# Tuning a nanobody against 3-dehydroquinate dehydratase

The target is bacterial 3-dehydroquinate dehydratase: MTKILILHGAGMNMRGKSQISTFGTQTLEDYDKQITEYANQLGVEIELFHSNIEGEVVNKLYEGHEGDVDAALINPAGYSNGYPALLAAIAQVEYPVFEIHISNPASRGGTSQVSGPCKGVIAGFGLYGYYLGMSGVLEAL

The starting nanobody, numbered sequentially along its chain, is: QLQLVESGGGLVQAGGSMRLSCAASRNIKHFTMGWHRQAPGKQRELVAKISKSRTDYADSVKGRFTISRDNTKNTVYLQMNSLKVEDTAVYYCAAVSVKTMDLYWGQGTQVTVSS

Predicted complex (target, then binder):
């Protein structure tokens, strides 16, 4: 069974609780429920993880490298810029990492350094971007 | 860097069997592994490949050849049964990183099938 690590970046615990005009009313719990439903439809195993501590996300990526993770999807959120340890971890793990965004941050003038070491980027499809990302992993593996 | 070393080639009679091995210099868990072959005067062709979720075979070898992998030994195998003279070639192990798509080749092992 394909195992996909789903990483929620800094500040995503506040979805549905702040910045509603940008990110809407769905909470991180709502995200996880929908992502789990998509994983079930596709027959993939997922591990969901969030931390506002960069080192914990870095450690989770390395844990996946030493374990049975086949790919990761990351919505970097607050980790988009200024986090070289995260960039290094994404580059160093031998499984592919894909960057996922709910909206298109470029349409708001946003940038993401995380895109560089990632194998690919999906943005602007809402939560369906996770379905697209997991489906793309199945084809790429 | 990934280094690949093939072994198990040699001379075999038509209808016989042979097993090739490919030893990798490090962990192959995140690689698509494969076997290619090149007969004299022909282009190198894919014989079989194995990823996490699937195996693929050239039509000419389906039902006769089986690719397998043992990630704990960093080794890939090609079991070749019902061998034909047309299977005579140099067989190369290949590895493709699922992350980067970087391609690595072994030096090859000769398989000769006599009638």
């Amino acid at each position: 069974m394909t195992k996909i690590l789903i990483l929620h970046g800094a500040g995503m615990n506040m979805r549905g609780k702040s910045q509603i005009s940008t990110f809407g009313t769905q909470t991180l719990e709502d995200y996880d429920k929908q992502i789990t439903e998509y994983a079930n439809q596709l027959g993939v195993e997922i591990e969901l993880f969030h931390s506002n501590i960069e080192g914990e996300v870095v450690n989770k990526l390395y844990e996946g490298h030493e374990g049975d993770v086949d790919a990761a999807l990351i919505n970097p959120a607050g980790y988009s810029n200024g986090y070289p340890a995260l960039l290094a971890a994404i580059a160093q793990v031998e499984y592919p990492v894909f960057e996922i965004h709910i909206s298109n941050p470029a349409s708001r003038g946003g940038t993401s350094q995380v895109s560089g070491p990632c194998k690919g980027v999906i943005a602007g499809f809402g939560l369906y971007g996770y379905y697209l990302g997991m489906s793309g992993v199945l084809e790429a593996l | 860097q990934l280094q690949l070393v093939e072994s198990g080639g040699g001379l075999v009679q038509a209808g016989g069997s042979m097993r090739l091995s490919c030893a990798a210099s490090r962990n192959i868990k995140h690689f698509t592994m494969g076997w290619h072959r090149q007969a004299p005067g022909k282009q190198r062709e894919l014989v079989a490949k194995i990823s996490k979720s699937r195996t693929d075979y050239a039509d000419s070898v389906k039902g006769r050849f089986t690719i397998s992998r043992d990630n704990t030994k960093n080794t890939v195998y090609l079991q070749m049964n019902s061998l034909k003279v047309e299977d005579t070639a140099v067989y190369y192990c290949a590895a493709v990183s699922v992350k980067t798509m970087d391609l690595y080749w072994g030096q090859g092992t000769q398989v000769t099938v006599s009638s």

Every structure and every change in binding described here is a computed prediction rather than a measurement.

## Met101Leu

Problem: If the Met101Leu mutant were made, would it lose grip on the target?

Solution: No, its predicted grip stays about the same. In CDR3, methionine and leucine alike only graze target Lys119, so exchanging one hydrophobic side chain for another probably matters little. The starting design remains the current lead.

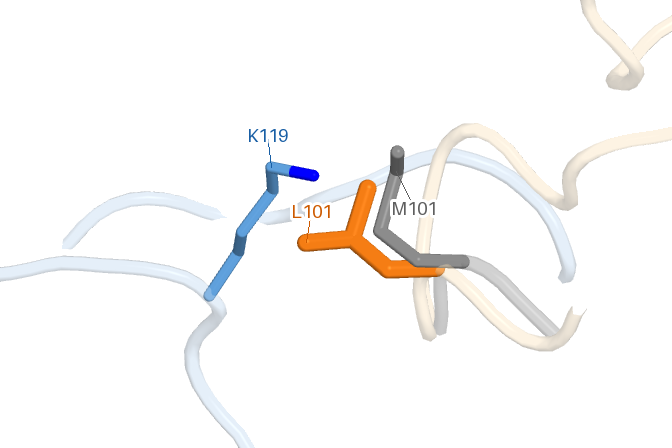
Met101Leu beside target Lys119, with the old side chain in gray, the new one in orange and the target in blue. In every panel, a dashed line is a polar contact in that particular model; the discussion ignores those that don't recur across predictions.

## Lys29Phe

Problem: Would you call the Lys29Phe mutant a stronger or weaker binder?

Solution: Weaker, by prediction. Lys29 in CDR1 donates a hydrogen bond to the backbone of target Gly67. A phenyl ring has neither a donor nor a charge, which may be why the mutant cannot be placed reliably on the target.

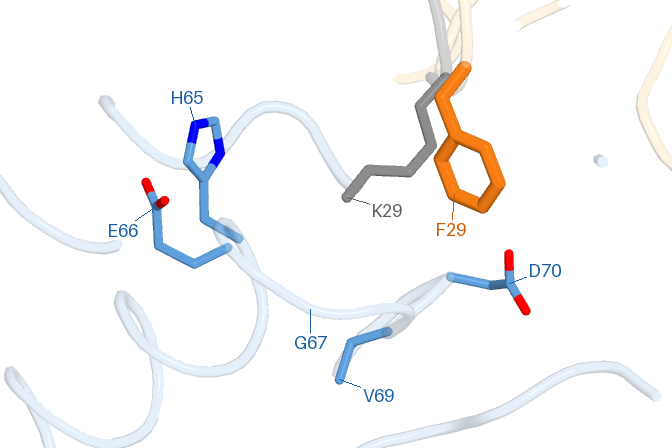
Lys29Phe near target Gly67, Val69 and Asp70.

## Lys29Ser

Problem: A quick check on Lys29Ser: gain, loss, or wash?

Solution: A large predicted loss, with no trustworthy model of the complex. Serine can form hydrogen bonds, but it is uncharged and probably too short to reach target Gly67 as lysine does. Polarity alone seems insufficient here.

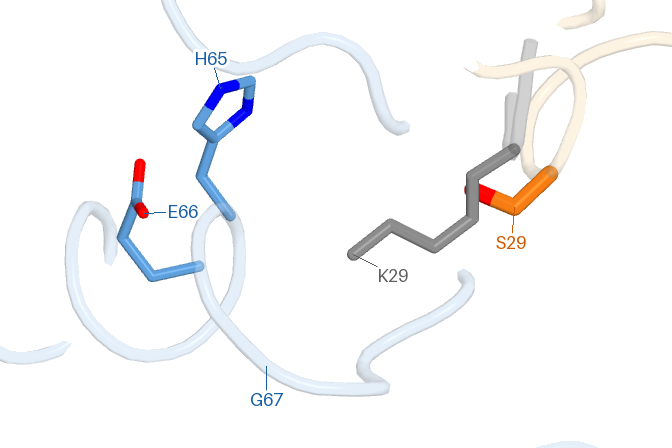
Lys29Ser with target His65, Glu66 and Gly67.

## Lys99Asn

Problem: How does Lys99Asn look for binding?

Solution: Very poor; predicted binding deteriorates sharply. Lys99 in CDR3 hydrogen-bonds to the backbones of target Ile90, Ala91 and Val93 while lying against Ala91 and the stretch from Val93 to Pro96. A target helix ends here, and the exposed carbonyls at such an end suit an ammonium group. The mutant's placement is uncertain, but short, neutral asparagine is unlikely to reproduce that arrangement.

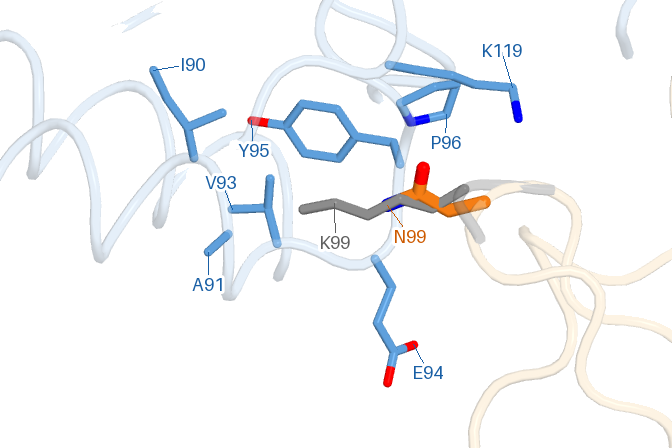
Lys99Asn among target Ile90, Ala91 and Val93 to Pro96.

## Lys29Arg and Ser53Val

Problem: Do Lys29Arg and Ser53Val together strengthen binding?

Solution: Yes, modelled binding strengthens. Where binder Lys29 bonds to target Gly67, Arg29 rests against target Asp68, hydrogen-bonds to its backbone and forms a salt bridge with Asp70. Its broad, positive guanidinium group suits this acidic loop. In CDR2, Ser53 only brushes target Leu138 and Leu141, whereas Val53 makes a hydrophobic contact with Leu141. Either mutation could supply the gain, and both enter the current lead.

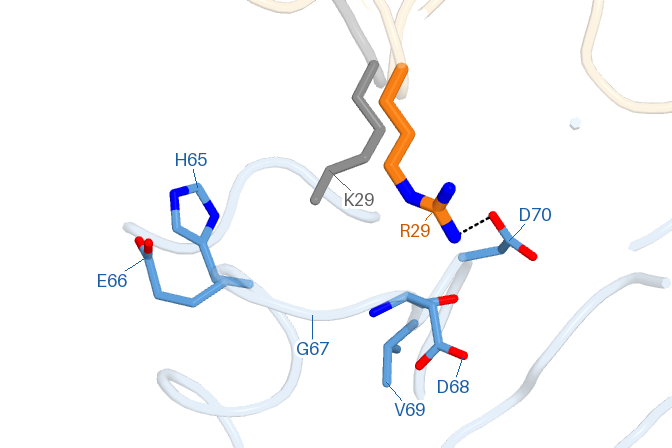
Lys29Arg beside target Gly67, Asp68, Val69 and Asp70.

## Ser97Leu

Problem: Would the nanobody lose grip with Ser97Leu?

Solution: No, its computed grip tightens. Ser97 in CDR3 has no lasting contact with the target, and Leu97 only skims target Glu94. So light a touch does not explain the gain, although leucine might help shape the binder's own loop. Leu97 is carried forward.

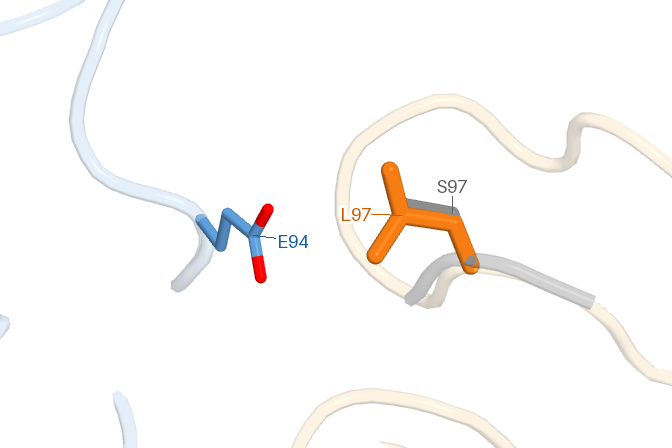
Ser97Leu near target Glu94.

## Arg26Gln and Ser51Asp

Problem: With Arg26Gln and Ser51Asp, would you expect a stronger or weaker binder?

Solution: Much weaker in the prediction, which finds no convincing bound arrangement. Glutamine cannot keep the salt bridge between CDR1 Arg26 and target Glu94. In CDR2, Ser51 hydrogen-bonds to the backbone of target Leu141, the last residue of the chain, where aspartate could be repelled by the terminal carboxylate. Either mutation may be responsible, and neither is kept.

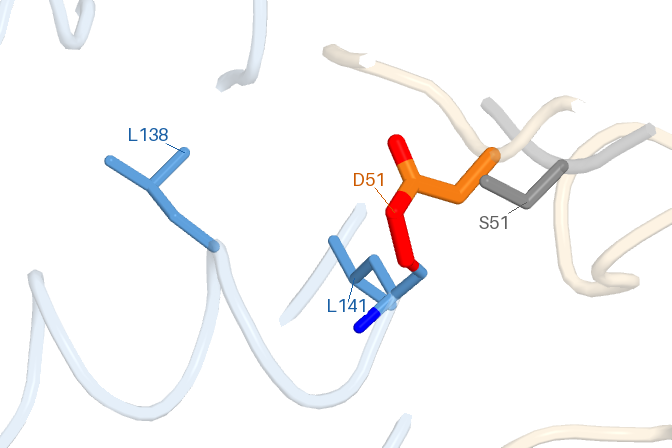
Ser51Asp with target Leu138 and Leu141.

## Val98Arg

Problem: Is Val98Arg a gain, a loss, or a wash?

Solution: A predicted loss. Val98 in CDR3 nestles against target Pro96 and Leu141, and its backbone hydrogen-bonds to target Lys119. Arg98 retains only the Leu141 contact, and neighbouring binder Lys99 comes away from target Pro96. A long, charged side chain appears to fit this hydrophobic patch badly, so valine stays.

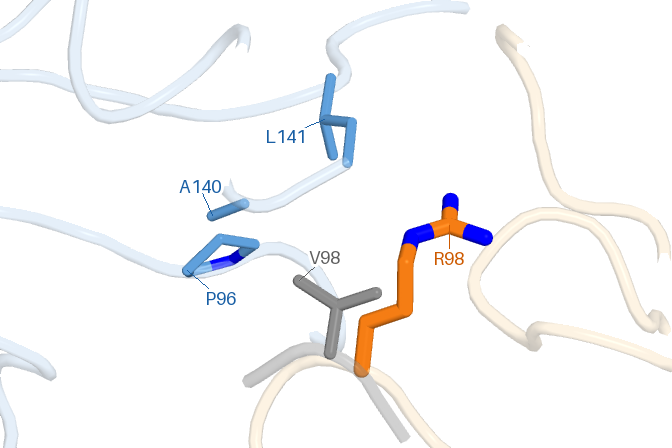
Val98Arg among target Pro96, Ala140 and Leu141.

## Val53Trp

Problem: How does binding look with Val53Trp?

Solution: Poor; modelled binding deteriorates. Binder Val53 sits against target Leu141, while Trp53 instead lies against target Met1 and Thr2 and hydrogen-bonds to Thr2. Binder Val98 also loses its hold on Leu141. The new contacts apparently fail to repay the packing lost around that leucine, and the current lead stands.

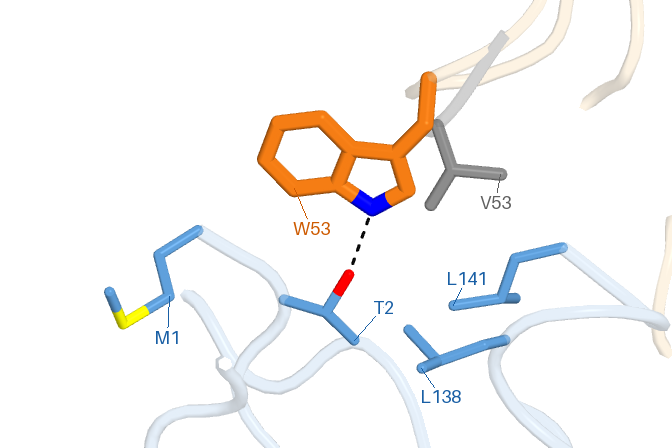
Val53Trp with target Met1, Thr2, Leu138 and Leu141.

## Val53Met and Val98Asp

Problem: Does combining Val53Met with Val98Asp strengthen binding?

Solution: No, predicted binding gets far weaker, and the mutant has no dependable position on the target. Both valines touch target Leu141 in the current lead, and Val98 also covers target Pro96. Burying aspartate there would probably be costly, but the longer methionine could contribute too. Both valines remain.

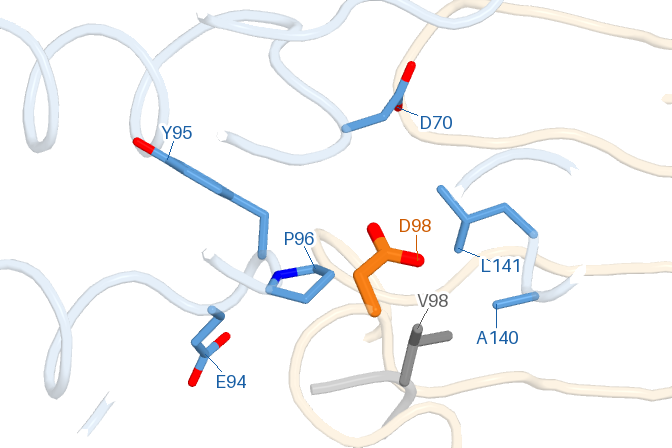
Val98Asp near target Pro96, Ala140 and Leu141.

## Arg29Tyr

Problem: If Arg29Tyr were made, would the grip loosen?

Solution: Yes, the expected grip loosens greatly. Binder Arg29 lies against Asp68 in the target's acidic loop, while the tyrosine mutant cannot be placed with confidence. Tyrosine, phenylalanine and serine all fare badly here, which suggests a need for positive charge on a long side chain. Arginine stays.

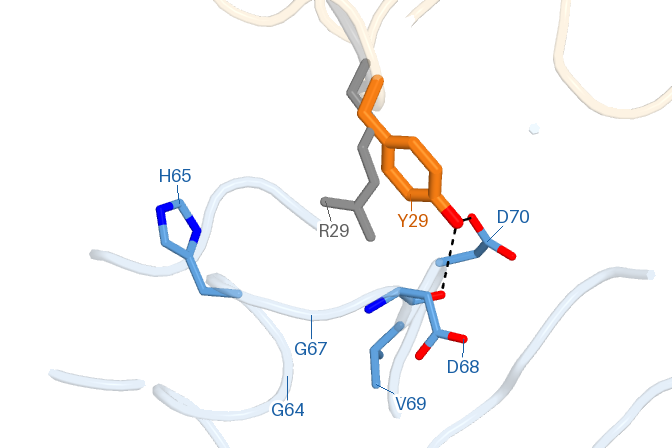
Arg29Tyr beside target Gly67, Asp68 and Asp70.

## Thr55Ile and Met101Asp

Problem: Would you call the mutant carrying Thr55Ile and Met101Asp stronger or weaker?

Solution: Stronger, as modelled. Where binder Met101 merely grazes target Lys119, Asp101 forms a salt bridge with it. Position 55 in CDR2 has no persistent target contact before or after, though neighbouring Arg54 gains packing against target Glu139. The new charge pair is a plausible explanation, but neither mutation is tested alone. Both join the current lead.

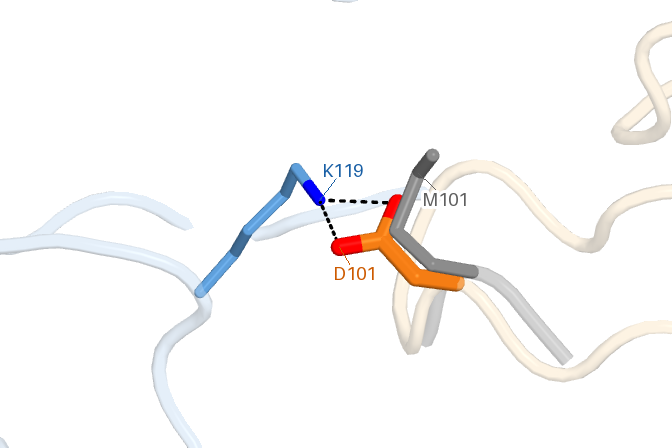
Met101Asp beside target Lys119.

## Val98Phe and Asp101Glu

Problem: A quick check on Val98Phe with Asp101Glu: gain, loss, or wash?

Solution: A computed loss. Binder Phe98 keeps valine's contacts with target Pro96, Ala140 and Leu141 and its backbone bond to Lys119, and adds packing against Lys119 and the target's own Phe98. Glu101 preserves the salt bridge to Lys119.

Elsewhere, however, binder Arg29 loses a hydrogen bond to the backbone of target Val69, and binder Arg54 loses its bond to the backbone of target Leu138 and its packing against Glu139. One or both larger side chains may shift the whole nanobody, so that local gains cost distant contacts. Neither is kept.

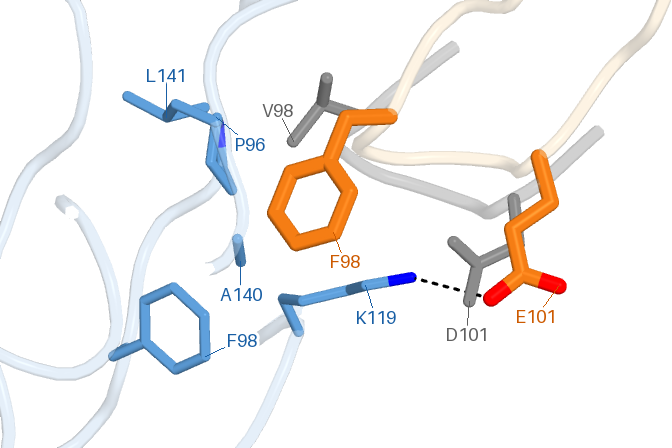
Val98Phe and Asp101Glu with target Pro96, Phe98, Lys119, Ala140 and Leu141.

## Asp56Glu

Problem: How does Asp56Glu look for binding?

Solution: Unremarkable, with predicted binding essentially unchanged. Neither acid at this CDR2 position engages the target consistently, and the charge is conserved. The current lead keeps Asp56.

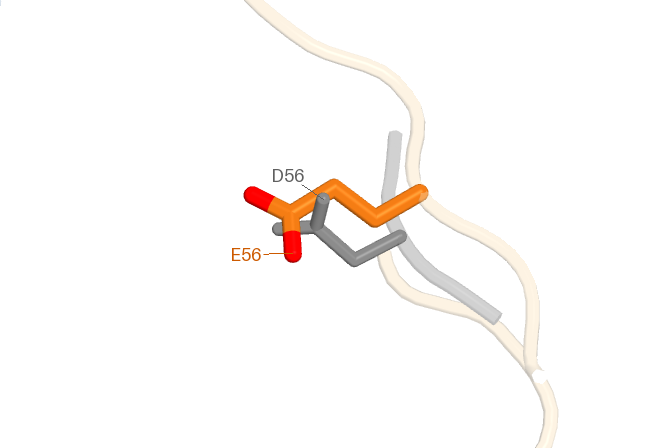
Asp56Glu, with no target residue close enough to be drawn.

## Lys99Trp

Problem: Does Lys99Trp strengthen binding to the target?

Solution: No, computed binding gets far weaker, with no reliable structure for the complex. Tryptophan offers ample packing surface, but its single ring NH is unlikely to replace lysine's bonds to the backbones of target Ile90, Ala91 and Val93. Together with the asparagine result, this points to a site that needs a slender chain with a charged tip. Lysine stays.

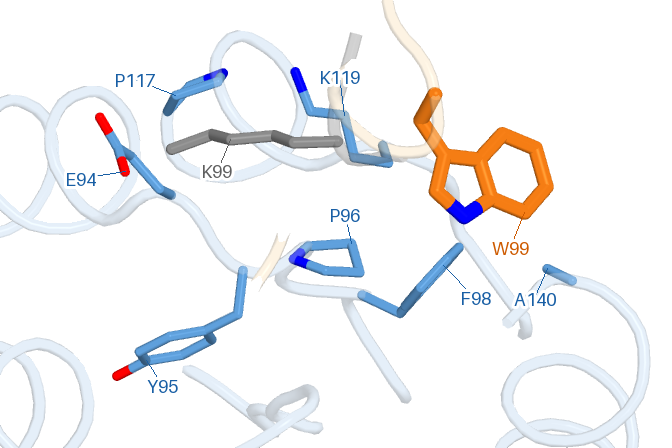
Lys99Trp near target Glu94, Tyr95, Pro96 and Lys119.

## Leu97Pro

Problem: Would the Leu97Pro mutant lose grip on the target?

Solution: Yes, its modelled grip loosens. Binder Leu97's faint contact with target Glu94 disappears, which seems too little to explain the result. Proline also restricts the backbone, but since serine likewise trails leucine, a larger side chain may simply support CDR3 better. Leucine is retained.

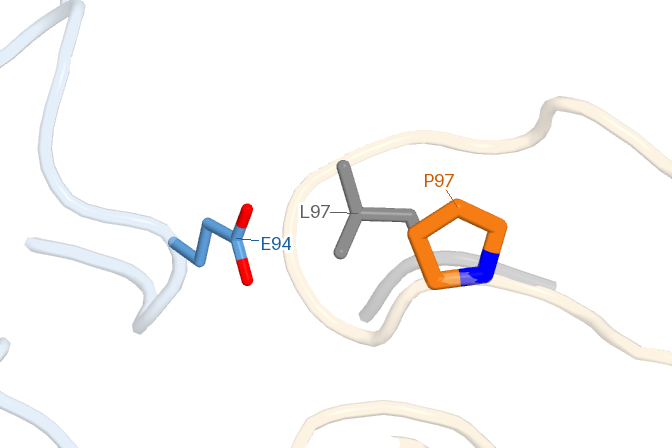
Leu97Pro near target Glu94.

## Ser51Gly

Problem: If Ser51Gly were made, would the result be a stronger or weaker binder?

Solution: Stronger, by prediction. Glycine gives up serine's hydrogen bond to the backbone of target Leu141 and hardly touches that residue. Binder Arg54 also sheds its earlier bonds to the backbones of target Leu138, Glu139 and Leu141. In exchange, binder Val53 and Arg54 both form backbone-to-backbone hydrogen bonds with Leu141. Removing the side chain probably gives CDR2 the room or flexibility to cradle the end of the target chain. Gly51 enters the current lead.

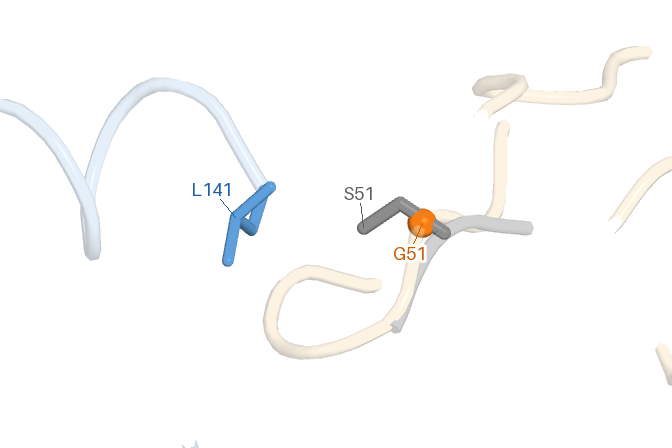
Ser51Gly beside target Leu141.

## His30Asn

Problem: Is His30Asn a gain, a loss, or a wash?

Solution: A predicted loss. His30 in CDR1 leans on target Glu94 and Tyr95, whereas Asn30 reaches only Glu94. Binder Arg29 also loses its hydrogen bond to the backbone of target Gly67. The histidine ring may both cover the tyrosine and steady its own neighbour, and it is kept.

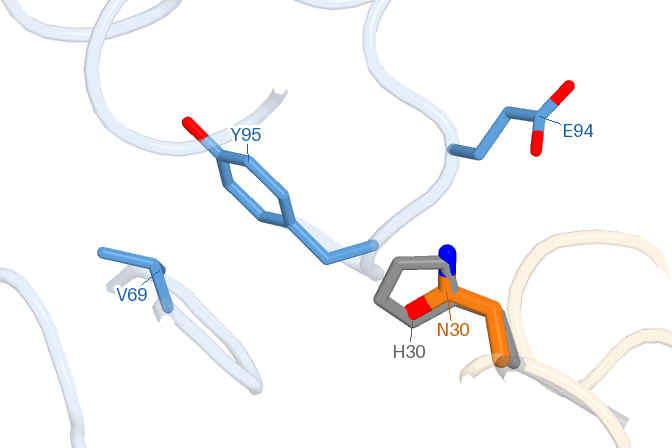
His30Asn with target Val69, Glu94 and Tyr95.

## What this target wants from a binder

The best design overall carries Lys29Arg, Ser51Gly, Ser53Val, Thr55Ile, Ser97Leu and Met101Asp. Its predicted binding is far better than that of the starting nanobody, and its interface is modelled with confidence.

Its sequence is: QLQLVESGGGLVQAGGSMRLSCAASRNIRHFTMGWHRQAPGKQRELVAKIGKVRIDYADSVKGRFTISRDNTKNTVYLQMNSLKVEDTAVYYCAAVLVKTDDLYWGQGTQVTVSS

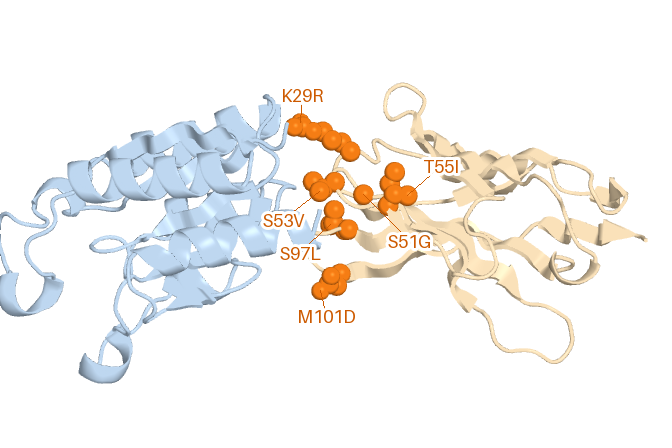
The whole final complex, with the target in pale blue, the binder in pale orange and the side chains that differ from the start as orange spheres.

The predictions favor long, positively charged side chains at two especially sensitive binder positions. Lys99 reaches the backbone of target Ile90, Ala91 and Val93, while Arg29 bonds to the backbone from target Gly67 to Val69 and pairs with Asp70. Further salt bridges join binder Arg26 to target Glu94, binder Lys52 to target Asp70, binder Arg54 to target Glu139, and binder Asp101 to target Lys119, although no mutant isolates their individual worth.

For packing, the predictions favor compact hydrophobic residues: binder Val53 against target Leu141, and binder Val98 against target Pro96 and Ala140. They also prefer the ring of binder His30 on target Glu94 and Tyr95. Glycine at binder position 51 appears to let the CDR2 backbone meet the target's last residue, and leucine at 97 helps for reasons the contacts leave unclear.

The predictions argue against neutral replacements at binder positions 29 and 99, charge at 98, tryptophan at 53, proline at 97 and asparagine at 30. Phenylalanine at 98 and aspartate at 51 are also suspect, though each appears only in a double mutant. Added bulk deserves caution, because a side chain that touches more of this target can cost contacts elsewhere in the interface.